Target, a YlxR family protein from Chloroflexota (possibly a single domain of it): MAPKRRRGKHIPQRTCIGCRTVSSKWEMIRVVRTPDGVRVDPTRRLPGRGAYVHANRACWEAAFKRRAFAHALRTTLTQEDIQHLRAFMETLPHEPVNDATQTPTEQGG

Starting binder, a nanobody (VHH): EVQLVESGGGLVQPGGSLTLSCAASGFTFSILDTAWYRQAPGKKRELVAGILSDGTTDYMDSVKGRFTISRDNAKNSVYLQMNSLRAEDTAVYYCAALSNTRPPRLYWGQGTLVTVSS

Predicted structure:
Amino acid sequence: MAPKRRRGKHIPQRTCIGCRTVSSKWEMIRVVRTPDGVRVDPTRRLPGRGAYVHANRACWEAAFKRRAFAHALRTTLTQEDIQHLRAFMETLPHEPVNDATQTPTEQGG
Amino acid sequence: EVQLVESGGGLVQPGGSLTLSCAASGFTFSILDTAWYRQAPGKKRELVAGILSDGTTDYMDSVKGRFTISRDNAKNSVYLQMNSLRAEDTAVYYCAALSNTRPPRLYWGQGTLVTVSS
Repeated sequence: MAPKRRRGKHIPQRTCIGCRTVSSKWEMIRVVRTPDGVRVDPTRRLPGRGAYVHANRACWEAAFKRRAFAHALRTTLTQEDIQHLRAFMETLPHEPVNDATQTPTEQGG
Repeated sequence: EVQLVESGGGLVQPGGSLTLSCAASGFTFSILDTAWYRQAPGKKRELVAGILSDGTTDYMDSVKGRFTISRDNAKNSVYLQMNSLRAEDTAVYYCAALSNTRPPRLYWGQGTLVTVSS
């Protein structure tokens, strides 16, 4: 058979609330509403309704801009919730800069 | 501060095995939830496996049965045993640790490269 599989589409997929692209839930970081507030759930063990965002800065910035966390989790974000989510976002990678137009400068230490 | 240092990456043939190690310092390791993530060039970073402080584990579907995450609290370390490696497993692998501080902080290591190629 061809290398492409046609059997069912049972691979768990989710929509990223930042970029709105569908992909595997494993490419995303789960955020969940808990009784203690909104939490980042990187090990995916917390019960409840979750929202999914790709593990990169751009998708998280887009989710904040669209106010997507509150909508997806059906809750109001407290100031503490926002601080937690932003602190996590700050640990995420930026996309690479296009190097086609840049000349690297080497500096001795 | 929590610092995480990964090691054990390298070049390996398809079907081969590697063990990744992550040493943690600067915090009481036994209370951290830890995980391995990976990122291939041009791809999004993805959770591979997690192990909670109580020893509970979880794995992404494509690595179940091939990868095993474990921890050794006496050595402040978390491990990823990778067997039956495939070209699709090629990536930089990152150790991550979630502290239970207020607010909780997620810490990342610098990454270790795993290349699966013939």

The site combined an exposed loop of the target, Pro42 to Arg45, with a helix bearing His84, Phe88 and Thr91 and a patch around Trp26. The nanobody made much of its contact through its framework: Leu47 formed a backbone hydrogen bond with target Trp26, Tyr37 hydrogen-bonded to the backbone of target Pro42, and Trp108 to target Thr91. CDR2 lay against the exposed loop, and CDR3 reached from there to the helix.

Residues are numbered sequentially along each chain, not by an antibody scheme. All structures and outcomes here were computed, so the rankings reflect predicted interface quality and no measured affinity.

## Variant 1: Positions 103 and 106

Predicted affinity rose with Pro103His+Leu106Val in CDR3. Pro103 had rested against target His84; histidine kept that contact and added a hydrogen bond to target Glu80, which a proline side chain cannot make. Leu106 had touched target Phe88, whereas valine, in a shifted pose, also met Val40 and Pro42. The shorter side chain may have let CDR3 settle onto this nonpolar patch, though neither swap was tested alone. The variant became the parent, the design on which further swaps were made.

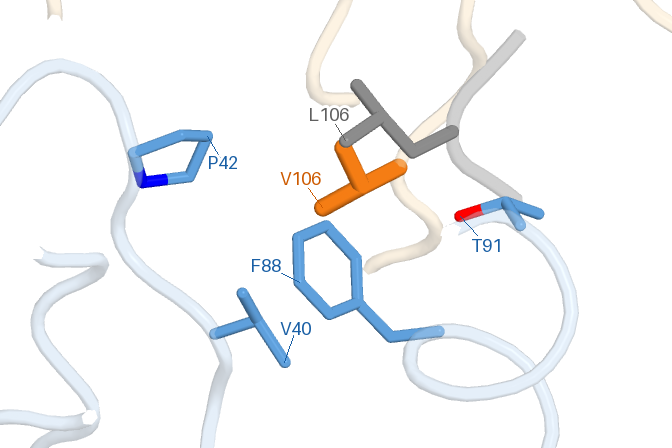
Leu106Val is shown with the old side chain in gray, the new one in orange, and target Val40, Pro42, Phe88 and Thr91 in blue. Dashes in these pictures mark polar contacts in a single prediction; the description keeps to bonds found in a majority of the models.

## Variant 2: Positions 33 and 104

Asp33Thr+Pro104Thr ranked lower than the parent. Asp33 in CDR1 had formed a salt bridge with target Arg45, while Pro104 in CDR3 had leaned on target Arg39 and hydrogen-bonded through its backbone to His84. The variant could not be placed reliably on the target. Losing the charge pair is a plausible cause, but the two swaps could not be separated.

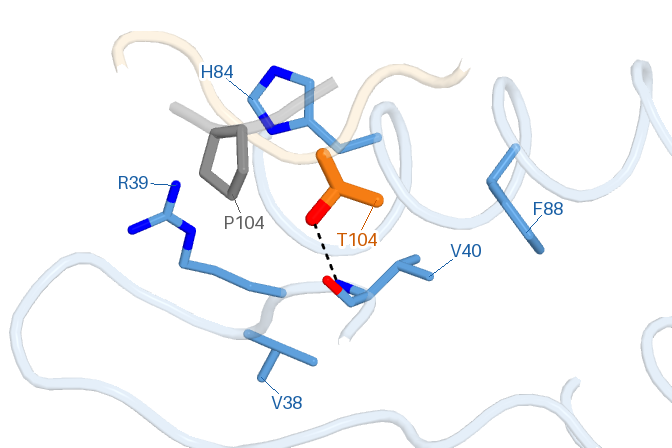
Pro104Thr is shown among target Val38, Arg39, Val40, His84 and Phe88.

## Variant 3: Positions 33 and 105

The predicted effect of Asp33Tyr+Arg105Asn was strongly negative, and no dependable pose emerged. Tyrosine put a large neutral ring where a small acid had paired with target Arg45. Arg105 in CDR3 had made no consistent contact with the target, which casts suspicion on position 33, although an effect on the shape of CDR3 remained possible.

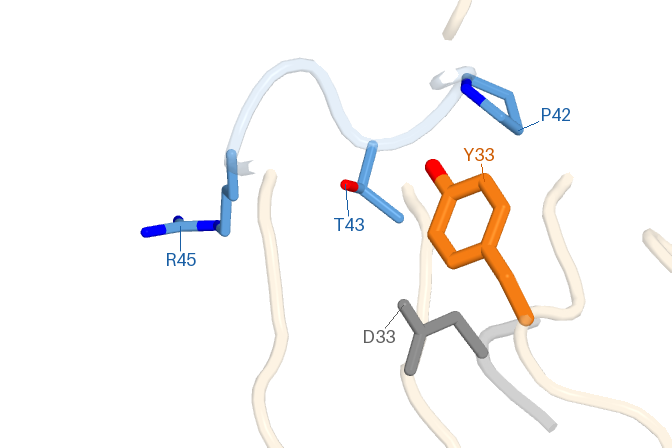
Asp33Tyr is shown beside target Pro42, Thr43 and Arg45.

## Variant 4: Position 104

With Pro104Ile alone, predicted affinity fell sharply. The proline had contacted target Arg39 and His84, but the new complex was too uncertain to show what isoleucine did. A bulky, branched hydrophobic side chain may be a poor match for those polar neighbors.

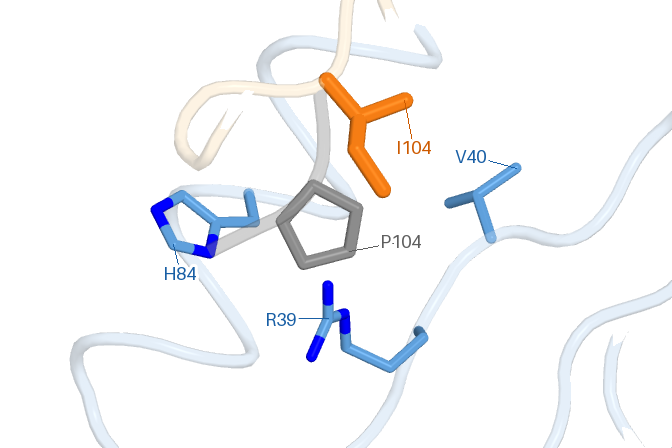
Pro104Ile is shown with target Arg39, Val40 and His84.

## Variant 5: Position 98

Leu98Arg, in CDR3, ranked far lower than the parent. Leucine had packed against the nonpolar ring of target Pro42, and the variant had no trustworthy pose. Arginine probably spoiled a close hydrophobic fit, while also bringing a positive charge toward a target loop already rich in arginine.

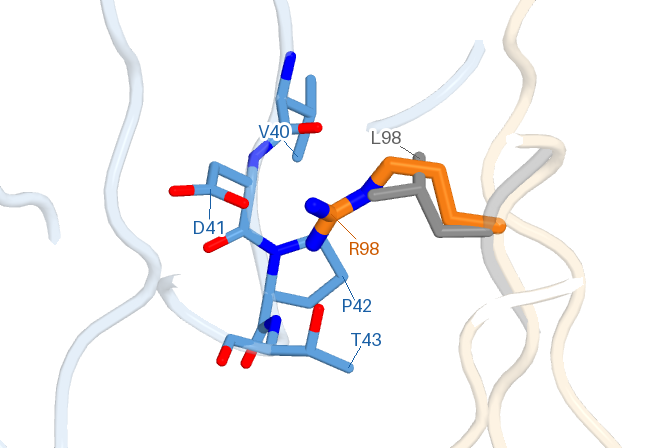
Leu98Arg is shown with the variant laid onto the parent's pose, near target Val40, Asp41, Pro42 and Thr43.

## Variant 6: Positions 33 and 100

Asp33Gln+Asn100Gln brought a large fall in predicted affinity. Glutamine kept position 33 polar but lengthened it and removed the charge that had paired with target Arg45. Asn100 in CDR3 had only grazed target Arg39 and Arg45. The new contacts could not be established. The result was consistent with a preference for aspartate at 33, without clearing the second swap.

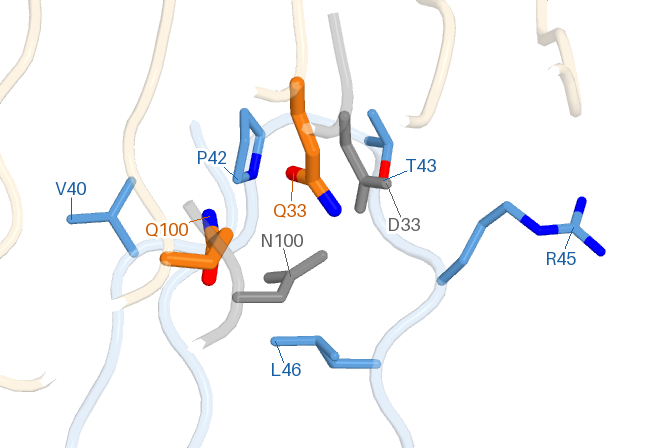
Asp33Gln+Asn100Gln is shown with target Val40, Pro42, Thr43, Arg45 and Leu46.

## Variant 7: Position 104

For Pro104Tyr, the predicted effect was negative. Tyrosine packed against target Val40 and His84, giving up the proline's contact with Arg39 and its backbone hydrogen bond to His84. The binder also moved: His103 lost its hold on target Glu80, and Tyr37 no longer packed against target Pro42. Making room for the ring seems to have cost more than its contacts returned.

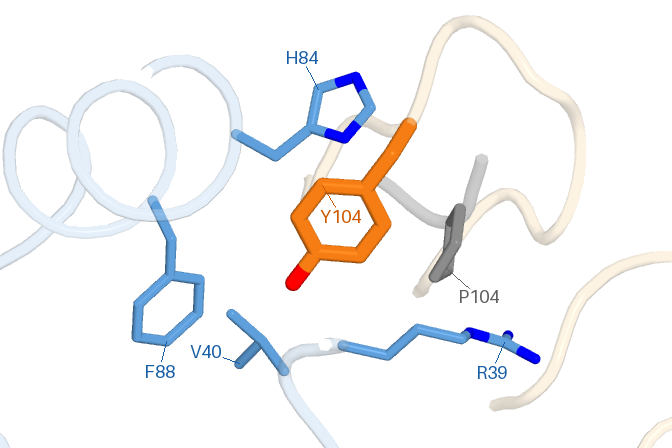
Pro104Tyr is shown among target Arg39, Val40, His84 and Phe88.

## Variant 8: Position 101

Predicted affinity fell with Thr101Tyr in CDR3. Threonine had just brushed target Arg39, and tyrosine found no lasting partner. In the altered pose, binder His103 separated from target Glu80 and binder Val106 from target Val40. A larger residue at the rim thus added no contact of its own and apparently disturbed the rest of the loop.

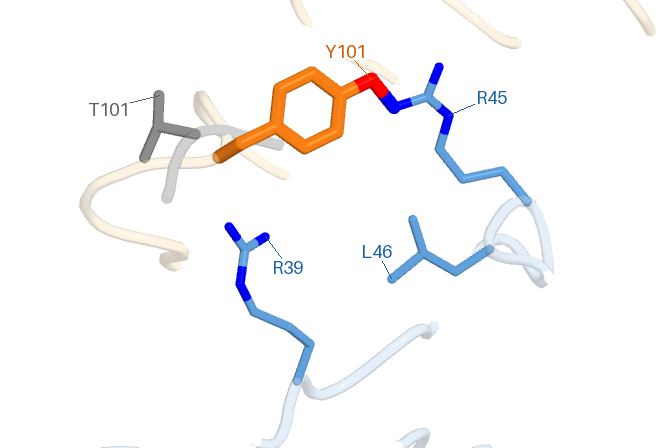
Thr101Tyr is shown with target Arg39, Arg45 and Leu46.

## Variant 9: Position 98

Leu98Gly had a strongly negative predicted effect. Glycine removed the side chain that had covered target Pro42, and the binder's placement became uncertain. Lost hydrophobic packing was the likely cause, perhaps compounded by a more flexible backbone near the base of CDR3.

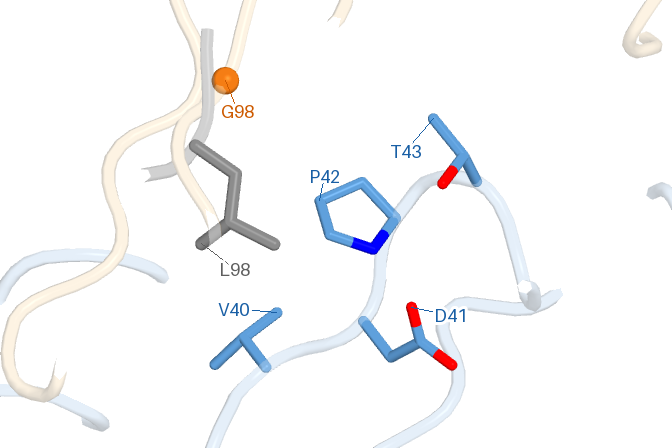
Leu98Gly is shown beside target Val40, Asp41, Pro42 and Thr43.

## Variant 10: Position 98

The Leu98Tyr variant ranked lower. Tyrosine still lay against target Pro42, but the pose changed. Binder Tyr37 lost its packing with that proline, Leu47 its contact with target Arg44, and His103 its hydrogen bond to target Glu80. The penalty was smaller than for arginine or glycine, suggesting that this spot needed a nonpolar surface and that leucine's size fitted it best of those tried.

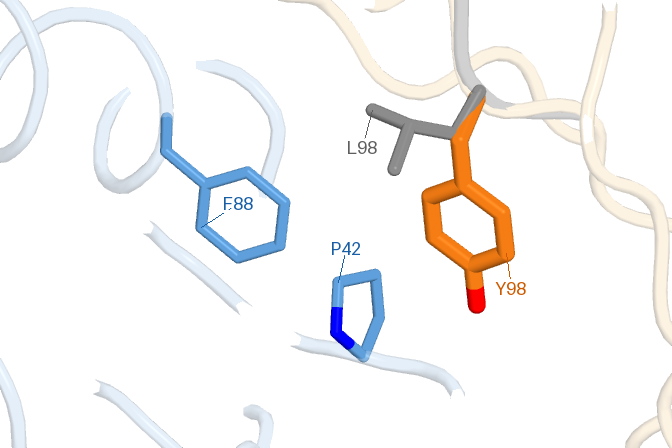
Leu98Tyr is shown with the parent laid onto the new pose, next to target Pro42 and Phe88.

## Variant 11: Position 104

Pro104Asp had a positive predicted effect and was carried into the new parent. Aspartate made only glancing contact with target His84, less than proline had. As the pose shifted, binder His103 left target Glu80 and came to rest on Arg39.

These contacts do not readily explain the gain. A small acid may suit the surroundings of the positively charged target Arg39 better than isoleucine or tyrosine did, though no salt bridge appeared. The result also showed that the Glu80 hydrogen bond was dispensable in this pose, so its loss need not have caused the earlier declines.

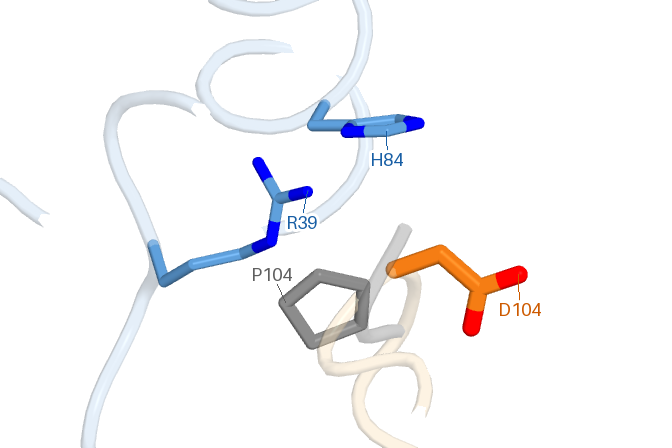
Pro104Asp is shown with target Arg39 and His84.

## Variant 12: Positions 33 and 34

Predicted affinity dropped steeply with Asp33Ser+Thr34Leu in CDR1. In the new parent, Asp33 packed against target Thr43, which Thr34 touched only lightly. The variant gave no reliable complex. Serine removed an acid near the target's basic loop, and leucine added bulk that could have distorted CDR1; either might have been responsible.

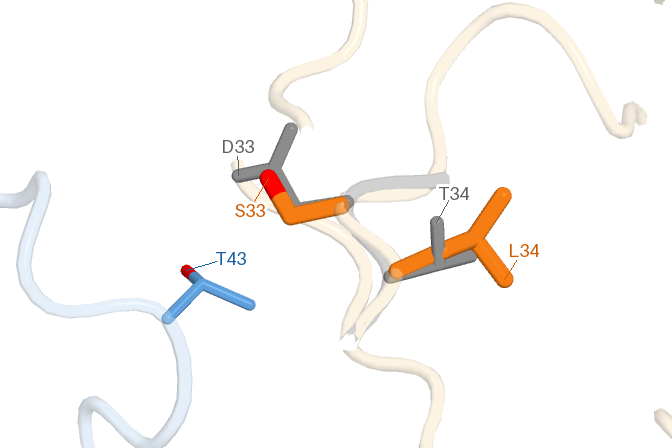
Asp33Ser+Thr34Leu is shown near target Thr43, with the variant superimposed on the parent's pose.

## Variant 13: Positions 57 and 58

Thr57Glu+Asp58Tyr, in CDR2, ranked far below the parent. Thr57 had no regular partner on the target, and Asp58 had only skimmed target Trp26. An aromatic ring might in principle stack on that tryptophan, but no credible pose emerged. The parent's sparse contacts here do not account for so large a loss.

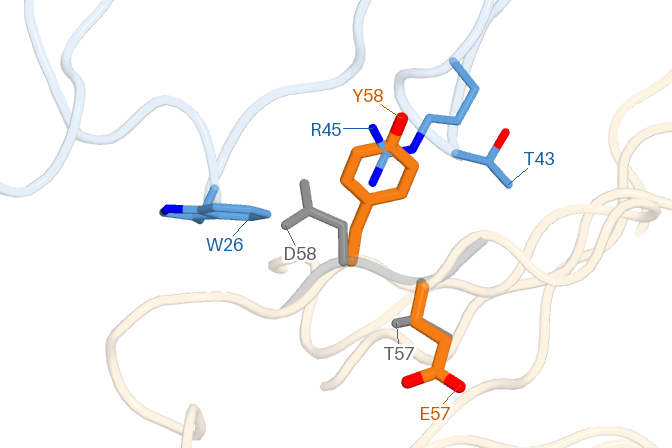
Thr57Glu+Asp58Tyr is shown on the parent's pose, with target Trp26, Thr43 and Arg45.

## Variant 14: Positions 57 and 58

For Thr57His+Asp58Phe, the predicted effect was strongly negative, and the binding arrangement was left unresolved. Both this variant and the previous one replaced the small acid near target Trp26 with an aromatic ring, and both removed Thr57. Crowding or a change in the shape of CDR2 could explain the two results, but neither position could be singled out.

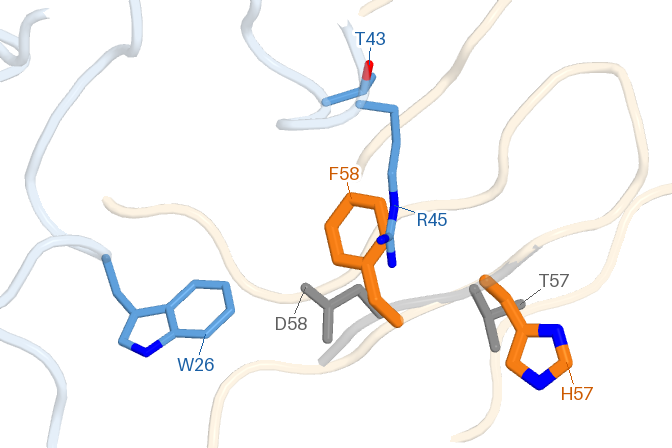
Thr57His+Asp58Phe is overlaid on the parent's pose, beside target Trp26, Thr43 and Arg45.

## Variant 15: Positions 52 and 104

Leu52Asp+Asp104Ile lowered predicted affinity greatly. Leu52 in CDR2 had lain against target Arg45, and Asp104 had been at the edge of target His84. Although an aspartate at 52 could conceivably pair with the arginine, it offers less nonpolar surface for packing, and the variant had no convincing pose. Isoleucine at 104 had already been very damaging in an earlier parent, so this result said little about position 52 itself.

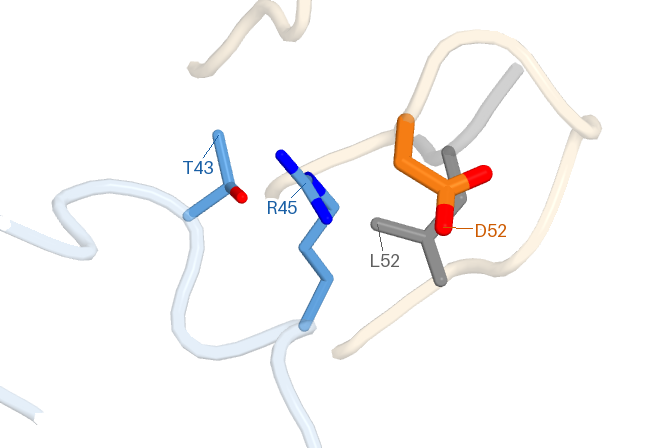
Leu52Asp is shown with target Thr43 and Arg45.

## Variant 16: Position 100

Asn100Thr ranked higher than the parent and was kept. Asparagine had made no sustained contact in that parent, whereas threonine packed against target Arg45. Binder Leu52 also regained contact with target Thr43. Threonine's compact shape and methyl group may suit the nonpolar stretch of the arginine side chain better than an amide does.

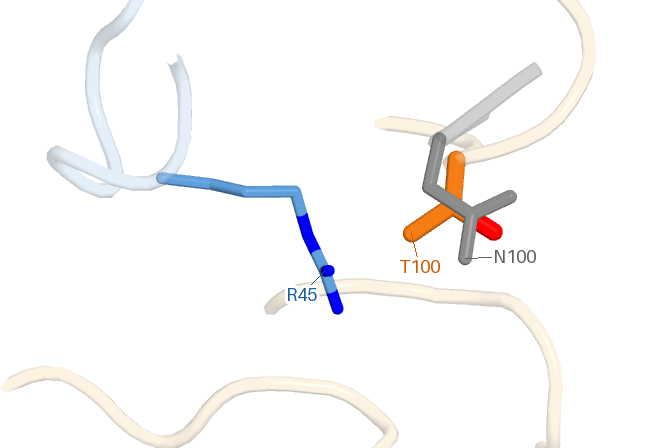
Asn100Thr is shown beside target Arg45.

## The final design

Variant 16 was the best overall and ranked far higher than the start. It carried Asn100Thr+Pro103His+Pro104Asp+Leu106Val, all in CDR3, and its interface was predicted with confidence.

Final sequence: EVQLVESGGGLVQPGGSLTLSCAASGFTFSILDTAWYRQAPGKKRELVAGILSDGTTDYMDSVKGRFTISRDNAKNSVYLQMNSLRAEDTAVYYCAALSTTRHDRVYWGQGTLVTVSS

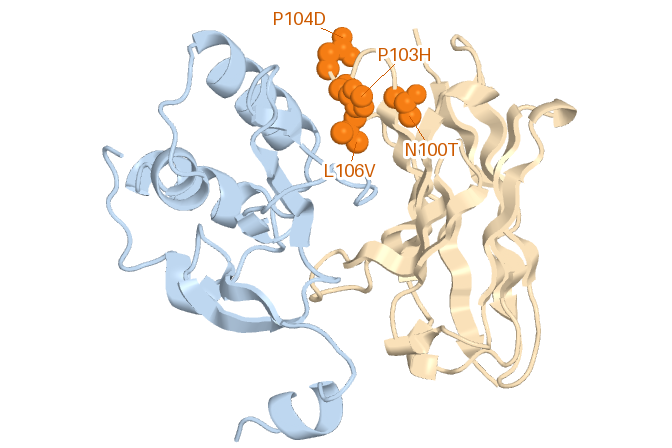
The whole final complex is shown with the target in pale blue, the binder in pale orange, and side chains that differ from the start as orange spheres.

## What this target wants from a binder

The predictions favored surrounding target Arg45 with complementary chemistry. In the final model, binder Asp33 supplied a salt bridge, Ser53 a hydrogen bond, and Leu52 and Thr100 packing. They also favored moderately sized aliphatic side chains on the neighboring nonpolar patch, with binder Leu98 on target Pro42 and Val106 across target Pro42 and Phe88. At the rim, the preferred CDR3 had a small acid at 104 and histidine at 103, although the histidine was never tested apart from Val106.

The framework carried much of the remaining modelled interface. Binder Leu47 and Met60 lay on target Trp26, Tyr37 met target Ile29 and the Pro42 backbone, and Trp108 met target Phe88 and Thr91. These hydrophobic and hydrogen-bonding residues were never varied, so the case for keeping them rests on their contacts alone.

The predictions disfavored arginine, glycine or tyrosine at binder position 98, bulky hydrophobic residues at 104, and tyrosine at 101. Every variant that replaced Asp33, or put an aromatic ring at 58, also ranked lower, though always alongside a second swap. Overall, they favored an acid facing the target's basic loop and compact side chains in CDR3, and every attempt to add a tyrosine or phenylalanine lowered the ranking.